# Design review: a three-helix minibinder against a sensor histidine kinase

Target, a HAMP domain-containing sensor histidine kinase from Flavobacteriaceae (possibly one domain of it): AAIITELELSMDKERAIDDYKTAIENSLKDARKIVRLSNSLLDMAKASYDPSEIAFKLTRIDEVLLDARQQVQRAHPNYKIDIHFETDIETDEQISINANSYLLKVAFVNLFENGCKFSDNQHSKVSIAFKDKTIHLQFSDHGIGISKIDQKNIFKPFYRGDNQKFADGNGIGLSLTQKIIDLHKGEISMTSKLGKGTDFFVNFPNG

Binder, the 66-residue starting design: SLRDVITLEEFERVVRRAYEEARYYGNDELRRRASKLRHIYTKFKYNVELTERHEEIAKYFKERYQ

Predicted starting complex, target first:
Amino acid sequence: AAIITELELSMDKERAIDDYKTAIENSLKDARKIVRLSNSLLDMAKASYDPSEIAFKLTRIDEVLLDARQQVQRAHPNYKIDIHFETDIETDEQISINANSYLLKVAFVNLFENGCKFSDNQHSKVSIAFKDKTIHLQFSDHGIGISKIDQKNIFKPFYRGDNQKFADGNGIGLSLTQKIIDLHKGEISMTSKLGKGTDFFVNFPNG
Amino acid sequence: SLRDVITLEEFERVVRRAYEEARYYGNDELRRRASKLRHIYTKFKYNVELTERHEEIAKYFKERYQ
């Protein structure tokens, strides 16, 4: 509807070339949002599908996490993601789960992008710890934070808070992230305070 | 620095040989050593800061498996 309206208004009158370029750019931006929404819905459908249909193999989480960091920083040279290992990895078993690395990477990229995008300095941090056969990831930023009302709804598909910018464009990113983590038998939770930043806690059992 | 001593391709090969040795002997200590080396390799690959101790370990295993 927005694309059609923009194009119809552009065709209504003779206009300067810059006006036509702006209308085309706006329409292209809206079309890209539709493509991203469609791709997000397909990814969500895959994440909801029977796990027997998705290839899972023993996967080191640290490698997926660092690969996701690299992808985000290459796409956004001004973003900085600090990685902190609470202890060195001593065995493969400590850091491995049965996983689809593509899906996990989608989830981690979304968490990194949110942390950097909504931070004043475009920085975020992830901490990795291992305790009691559980891998603990903590994604932290010192950004704008999430209101208490938005916190109740932020994992719902298509949710967009008026005074929050946690889901870019379409409101699917955190709901898809939660579904992916659930598919891998993990849990995601969060704490946040407006003006102070946000922490997302992601835990995977590895035993 | 360690990057002056070993390339990423050489490091990957060293890690692979560490796992091959551990598998051949079925030895838990060798497997733990390979896992620790892989941890260092992963940090090296993704430009995460390494400690002096990590660099010492990597250089030792380079000589062992070359």

The verdicts below rest on computed predictions of the interface, and the structures are computed too; no affinity was measured.

The site on the target combined a greasy patch with a strongly acidic rim. Leu66, Ile83, Phe85 and Ile89 supplied the hydrophobic surface. Around them lay Asp62, Glu63, Asp67, Asp88, Glu90 and Asp92, with Arg60 and Arg69 as the basic exceptions. Helices, strands and the loop from Thr87 to Thr91 all contributed.

The binder met this site mostly through its second helix, from Arg32 to Tyr46. Tyr19 on helix 1 reached the target's Asp92, and His54 on helix 3 reached its Asp88. The starting design was the first current lead.

## 1. Lys36 to Asp

This mutation was on helix 2, where the binder's Lys36 formed a salt bridge with the target's Glu90. The variant ranked far worse, and the current lead stayed in place. The model found no dependable placement for Asp36. The likely reason is charge: an acid replaced a base beside an acidic target residue, turning attraction into repulsion.

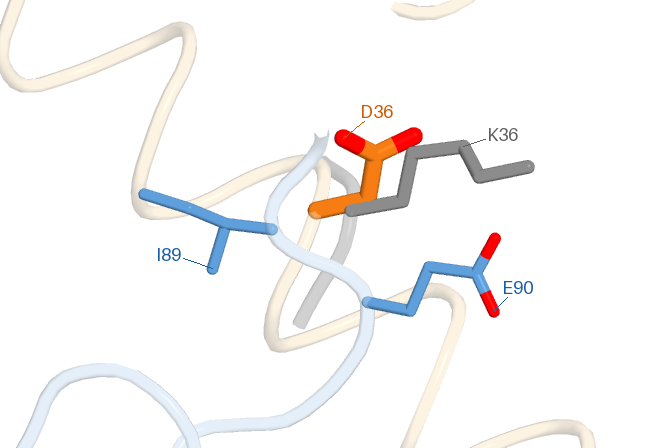
Lys36 to Asp, old side chain gray and new one orange, with the target's Ile89 and Glu90 in blue. These views use one predicted model apiece and draw its polar contacts as dashes; a bond that most other predictions lack is treated as absent in the text.

## 2. Tyr19 to Phe, Arg38 to Asn and His39 to Arg

Three mutations came together. Tyr19 packed against the target's Asp92 and hydrogen-bonded to it. Arg38 formed salt bridges with Glu63 and Asp92 while lying against Arg60, a like charge. His39 packed on Phe85, Asp88 and Ile89, with a hydrogen bond to Asp88. Predicted affinity fell sharply, so none of the three was kept. No trustworthy pose remained to compare. Losing the Tyr19 hydroxyl and the Arg38 charge may both have hurt, but the variant cannot separate the three changes.

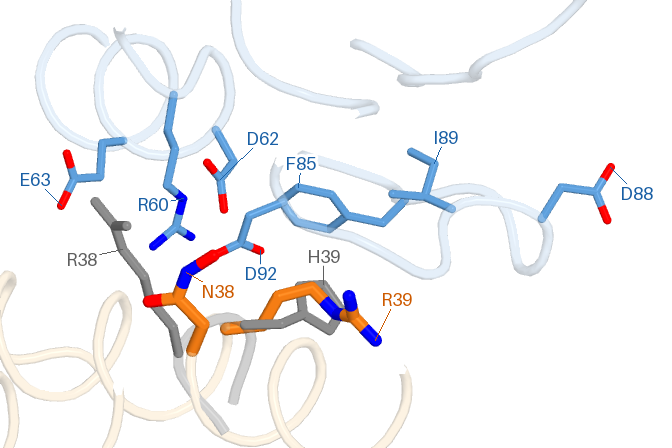
Arg38 to Asn and His39 to Arg, near the target's Arg60, Asp62, Glu63, Phe85, Asp88, Ile89 and Asp92.

## 3. Ser35 to Tyr

Ser35, on helix 2, packed on the target's Thr91 and hydrogen-bonded to both the side chain and the backbone of Asp92. With Tyr in its place, the modelled interface deteriorated badly, and the current lead was unchanged. The new side chain had no reliable position. Size is the probable problem: Tyr is much larger than Ser, and the spot seems to have been closely packed.

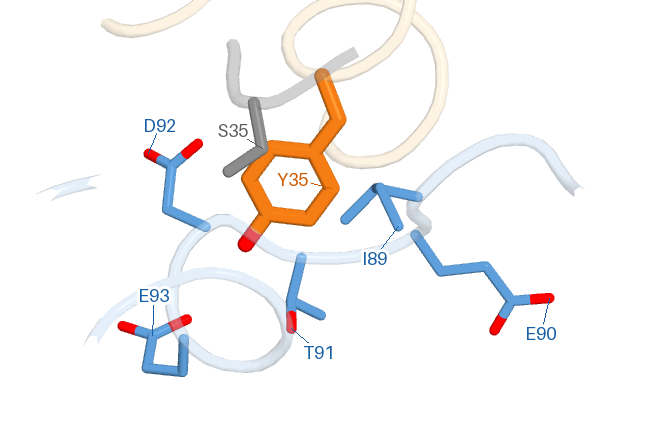
Ser35 to Tyr, with the target's Ile89, Glu90, Thr91, Asp92 and Glu93 drawn.

## 4. Lys43 to Leu

Lys43, further along helix 2, packed on the target's Phe85 and had no acidic partner. The variant ranked better than the current lead and replaced it, so Leu43 was carried forward. Leu43 itself made only light contact with Leu66 and Phe85. Nearby, Arg32 gained packing on Glu90, and Ser35 gained a hydrogen bond to Arg60 and packing on Asp92. In exchange, Arg38 lost its salt bridge with Asp92, His39 its packing on Asp88, and Val48 its packing on Leu66. A nonpolar side chain probably suits this greasy surface better than a charged one, though the contacts alone do not settle the matter.

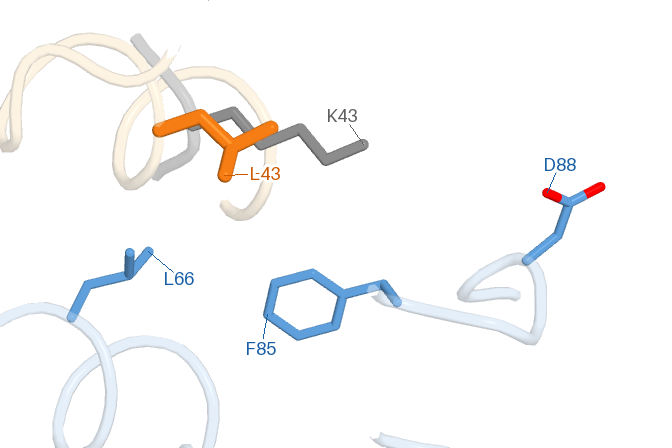
Lys43 to Leu, with the target's Leu66, Phe85 and Asp88 drawn.

## 5. His39 to Trp, Thr42 to Gly and Arg64 to Tyr

In the current lead, His39 hydrogen-bonded to the target's Asp62 and packed on Asp62, Phe85 and Ile89. Thr42 packed on Glu63 and Leu66, while Arg64, on helix 3, had no steady contact. With all three mutations, predicted affinity increased, and the variant became the current lead.

Trp39 packed on Asp62, Phe85, Asp88 and Ile89. Gly42 only grazed Leu66, and Tyr64 still had no steady contact. Leu43 now packed on Leu66, Lys36 gained a salt bridge with Asp88, and His54 a hydrogen bond to it. Ser35 lost its hydrogen bond to Arg60 and its packing on Asp92. The large aromatic Trp39 is a plausible source of the gain, but the three mutations were never tested apart.

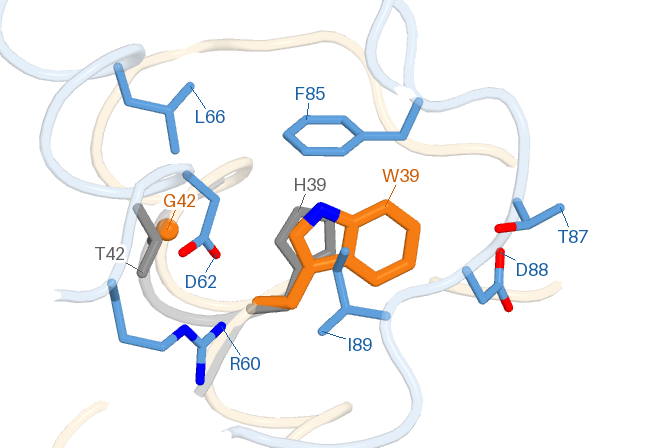
His39 to Trp and Thr42 to Gly, with the target's Arg60, Asp62, Leu66, Phe85, Thr87, Asp88 and Ile89 drawn.

## 6. Tyr46 to Arg

Tyr46, near the end of helix 2, packed on the target's Leu66, Asp67 and Gln70, and its backbone hydrogen-bonded to Arg69. The Arg46 variant was expected to be a much weaker binder, and the current lead held. Its pose could not be trusted. Arg can offer charge to Asp67 but lacks an aromatic ring, so loss of the ring's packing is the likelier cause.

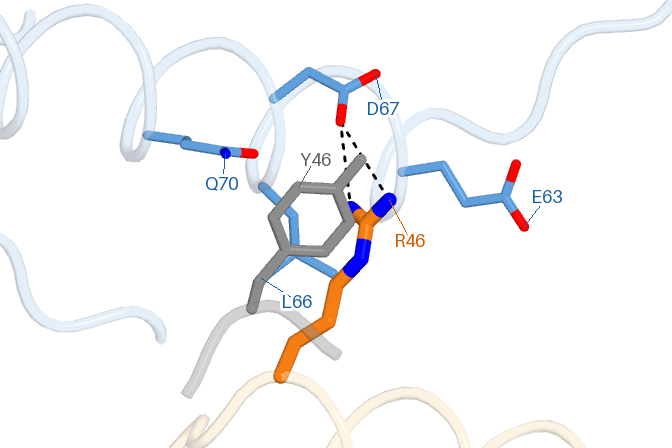
Tyr46 to Arg, with the target's Glu63, Leu66, Asp67 and Gln70 drawn.

## 7. His54 to Gln

On helix 3, His54 hydrogen-bonded to the target's Asp88. Replacing it with Gln left the ranking essentially level, and the current lead was retained. Gln54 made no steady contact, and Trp39 lost its packing on Asp62. The His54 hydrogen bond therefore seems to have added little to the prediction.

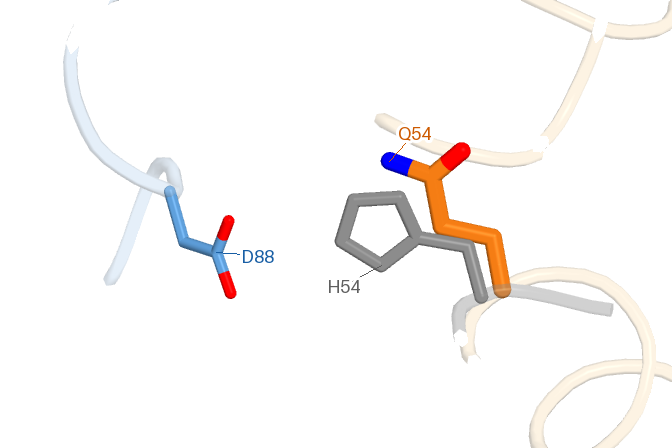
His54 to Gln, with the target's Asp88 drawn.

## 8. Ser35 to Gln

Ser35 still packed on the target's Thr91 and hydrogen-bonded to the side chain and backbone of Asp92. Changed to Gln, the design ranked worse, so Ser35 stayed. Gln35 packed on Thr91 and Asp92 and kept the hydrogen bond to the Asp92 backbone, but not the one to its side chain. Tyr19 lost all contact with Asp92, and Arg32 its packing on Glu90. Lys36 gained packing on Glu90, Arg38 a salt bridge with Asp92, and His54 packing on Asp88. The longer side chain probably disturbed its neighbors, at a cost the new contacts did not repay.

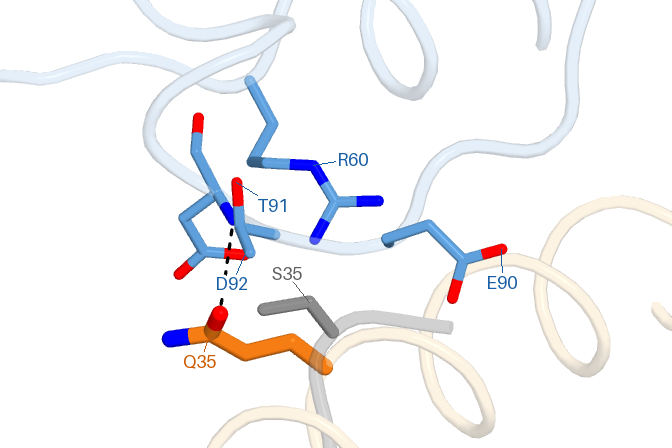
Ser35 to Gln, with the target's Arg60, Glu90, Thr91 and Asp92 drawn.

## 9. Trp39 to Phe, Arg53 to Lys and His54 to Gln

Trp39 packed on the target's Asp62, Phe85, Asp88 and Ile89. On helix 3, Arg53 formed a salt bridge with Asp88, and His54 hydrogen-bonded to the same residue. Together, the mutations lowered predicted affinity, and the current lead was kept. Phe39 packed only on Phe85 and Ile89, while Lys53 and Gln54 had no steady contact. Lys36 lost its salt bridges with Asp88 and Glu90, and Leu43 its packing on Phe85. Since His54 to Gln alone had changed little, suspicion falls on the other two; the smaller ring of Phe39 may have covered too little surface.

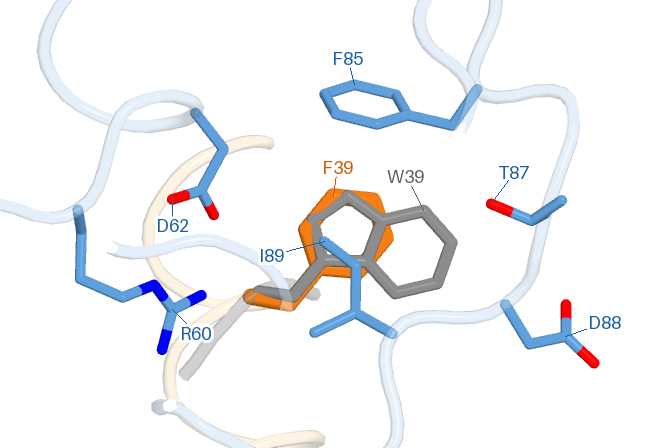
Trp39 to Phe, with the target's Arg60, Asp62, Phe85, Thr87, Asp88 and Ile89 drawn.

## 10. Lys36 to Leu, Tyr46 to Asp and Arg53 to Leu

Lys36 bridged the target's Asp88 and Glu90, and Arg53 also paired with Asp88. Tyr46 packed on Leu66, Asp67 and Gln70, with its backbone hydrogen-bonded to Arg69. This variant ranked far worse, leaving the current lead unchanged. No new contacts could be read with confidence. Two positive charges facing acids were removed and a negative one was placed near Asp67, a poor match in charge, though the individual shares are unknown.

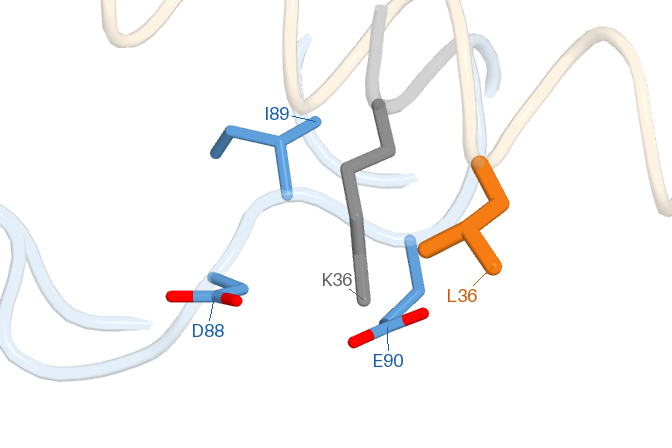
Lys36 to Leu, laid onto the earlier design's pose, with the target's Asp88, Ile89 and Glu90 drawn.

## 11. Tyr46 to Leu

Here Tyr46, with the same packing on the target's Leu66, Asp67 and Gln70 and the backbone hydrogen bond to Arg69, was changed alone. The modelled interface deteriorated severely, and Tyr46 remained. Leu46 had no dependable pose. Leu is hydrophobic but smaller and not aromatic, which suggests that greasiness alone was not enough here.

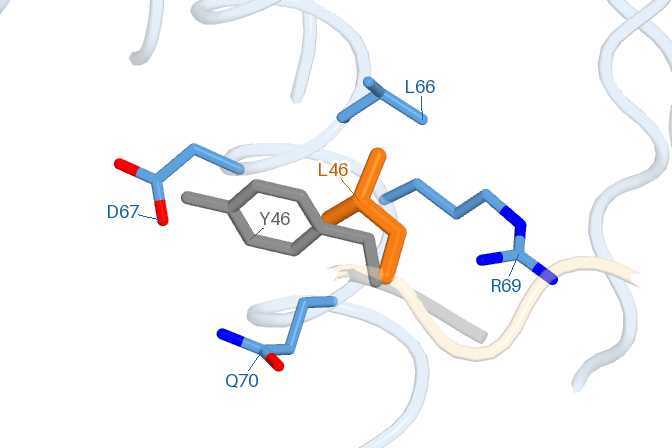
Tyr46 to Leu, laid onto the earlier design's pose, with the target's Leu66, Asp67, Arg69 and Gln70 drawn.

## 12. Arg53 to Gln

Arg53 formed a salt bridge with the target's Asp88. Its replacement by neutral Gln made no real difference to predicted affinity, and the current lead stayed. Gln53 made no steady contact, and Arg32 lost its packing on Glu90. Lys36 also paired with Asp88 in the lead, which may be why the Arg53 charge was dispensable.

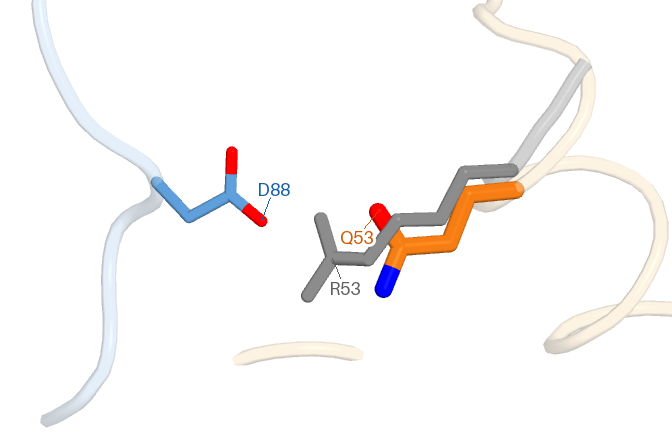
Arg53 to Gln, with the target's Asp88 drawn.

## 13. Arg38 to Lys, Tyr46 to His and His54 to Leu

Arg38 packed on the target's Arg60 despite the like charge and formed a salt bridge with Glu63. Tyr46 held its place against Leu66, Asp67 and Gln70, its backbone bonded to Arg69, and His54 hydrogen-bonded to Asp88. The combination was expected to bind much more weakly, and nothing was carried forward. The model gave no settled interface. His46 has a smaller ring than Tyr, a possible factor, but the mutations cannot be judged separately.

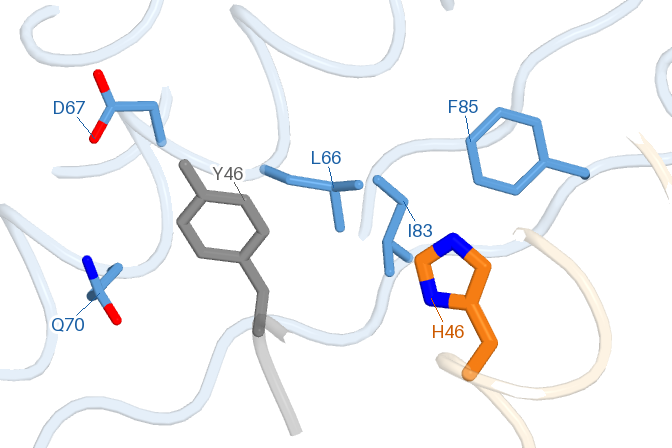
Tyr46 to His, laid onto the earlier design's pose, with the target's Leu66, Asp67, Gln70, Ile83 and Phe85 drawn.

## 14. Leu43 to Phe

Leu43 packed on the target's Leu66 and Phe85. With Phe there, predicted affinity dropped steeply, and Leu43 was retained. Phe43 could not be placed reliably. Both side chains are hydrophobic, so the greater bulk of Phe is the likely fault.

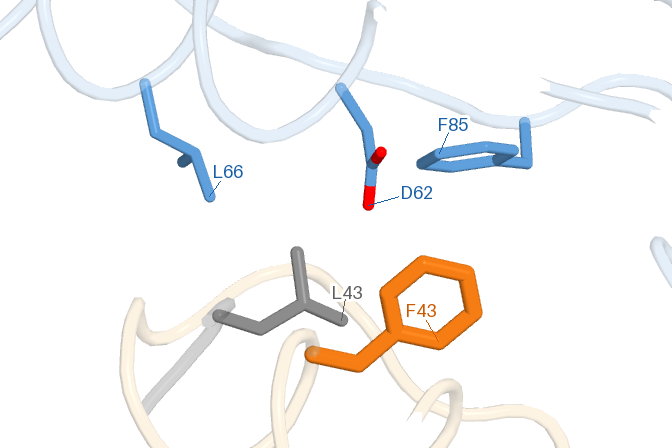
Leu43 to Phe, with the target's Asp62, Leu66 and Phe85 drawn.

## 15. Arg32 to Glu, Ser35 to Ala and Leu43 to Phe

Arg32 packed on the target's Glu90 and Thr91. Ser35 packed on Thr91 and hydrogen-bonded to Asp92, side chain and backbone, while Leu43 packed on Leu66 and Phe85. The variant ranked far worse, and the current lead was untouched. It had no credible pose. Leu43 to Phe had been just as damaging alone and may explain the result; Glu32 would also have put an acid beside Glu90.

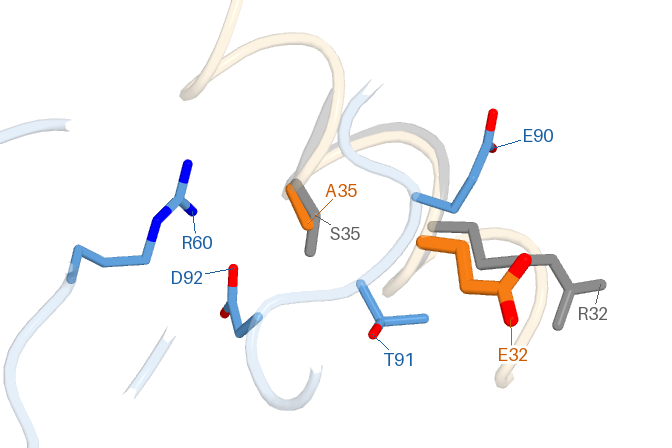
Arg32 to Glu and Ser35 to Ala, laid onto the earlier design's pose, with the target's Arg60, Glu90, Thr91 and Asp92 drawn.

## 16. Tyr19 to Glu, Arg32 to Phe and Arg38 to Glu

Tyr19 packed on the target's Asp92 and hydrogen-bonded to it, Arg32 packed on Glu90 and Thr91, and Arg38 lay on Arg60 with a salt bridge to Glu63. Changing all three made the predicted interface collapse in rank, and the current lead stood. No side chain had a trustworthy new position. Two added acids close to Asp92 and Glu63 probably caused repulsion, though the effect of each mutation is unresolved.

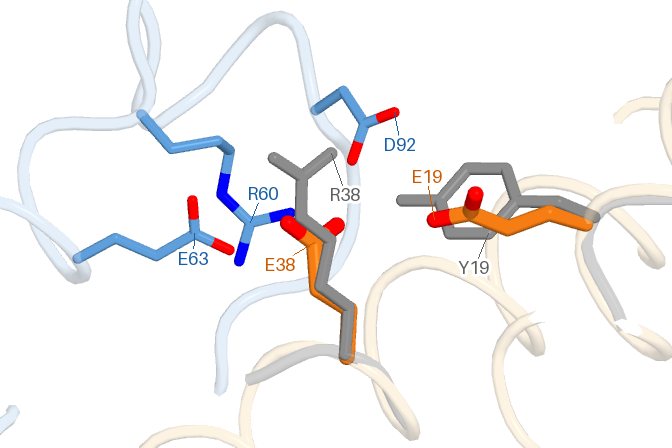
Tyr19 to Glu and Arg38 to Glu, laid onto the earlier design's pose, with the target's Arg60, Glu63 and Asp92 drawn.

## The best design

The best design overall was the variant from trial 5, which carried Lys43 to Leu, His39 to Trp, Thr42 to Gly and Arg64 to Tyr. It was predicted to be a far stronger binder than the starting design, with a confidently modelled interface.

Final design: SLRDVITLEEFERVVRRAYEEARYYGNDELRRRASKLRWIYGLFKYNVELTERHEEIAKYFKEYYQ

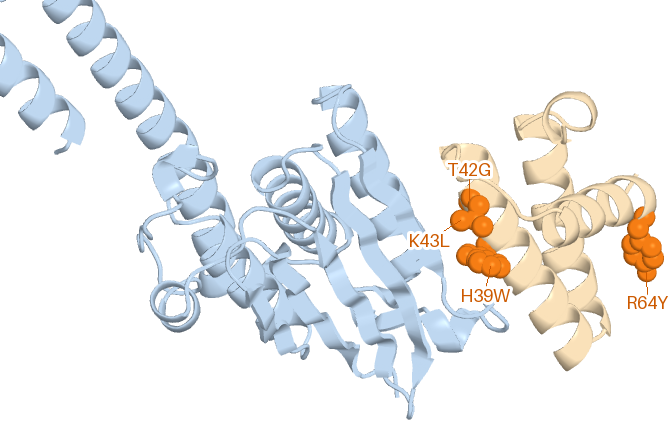
The whole final complex, target pale blue and binder pale orange, with the side chains that differ from the start shown as orange spheres.

## What this target wants from a binder

The predictions favored a helix with a hydrophobic center and basic or small polar side chains facing the acidic rim. Position 46 was the least forgiving: Tyr was favored against the target's Leu66, Asp67 and Gln70, and Arg and Leu each failed alone. Position 43 favored Leu, since Lys ranked lower and Phe far lower. At position 39, Trp came in with a gain and Phe with a loss, but both arrived in groups, so the preference for Trp is likely rather than shown.

Position 35 favored small, polar Ser beside Thr91 and Asp92; Gln was worse and Tyr much worse. Position 36 favored Lys facing Asp88 and Glu90, and an acid there should be avoided. Tyr19, Arg32 and Arg38 look worth keeping, although their replacements were only tested in groups. Positions 53 and 54 each tolerated Gln, which makes them reasonable places to vary. The contributions of Gly42 and Tyr64 remain open.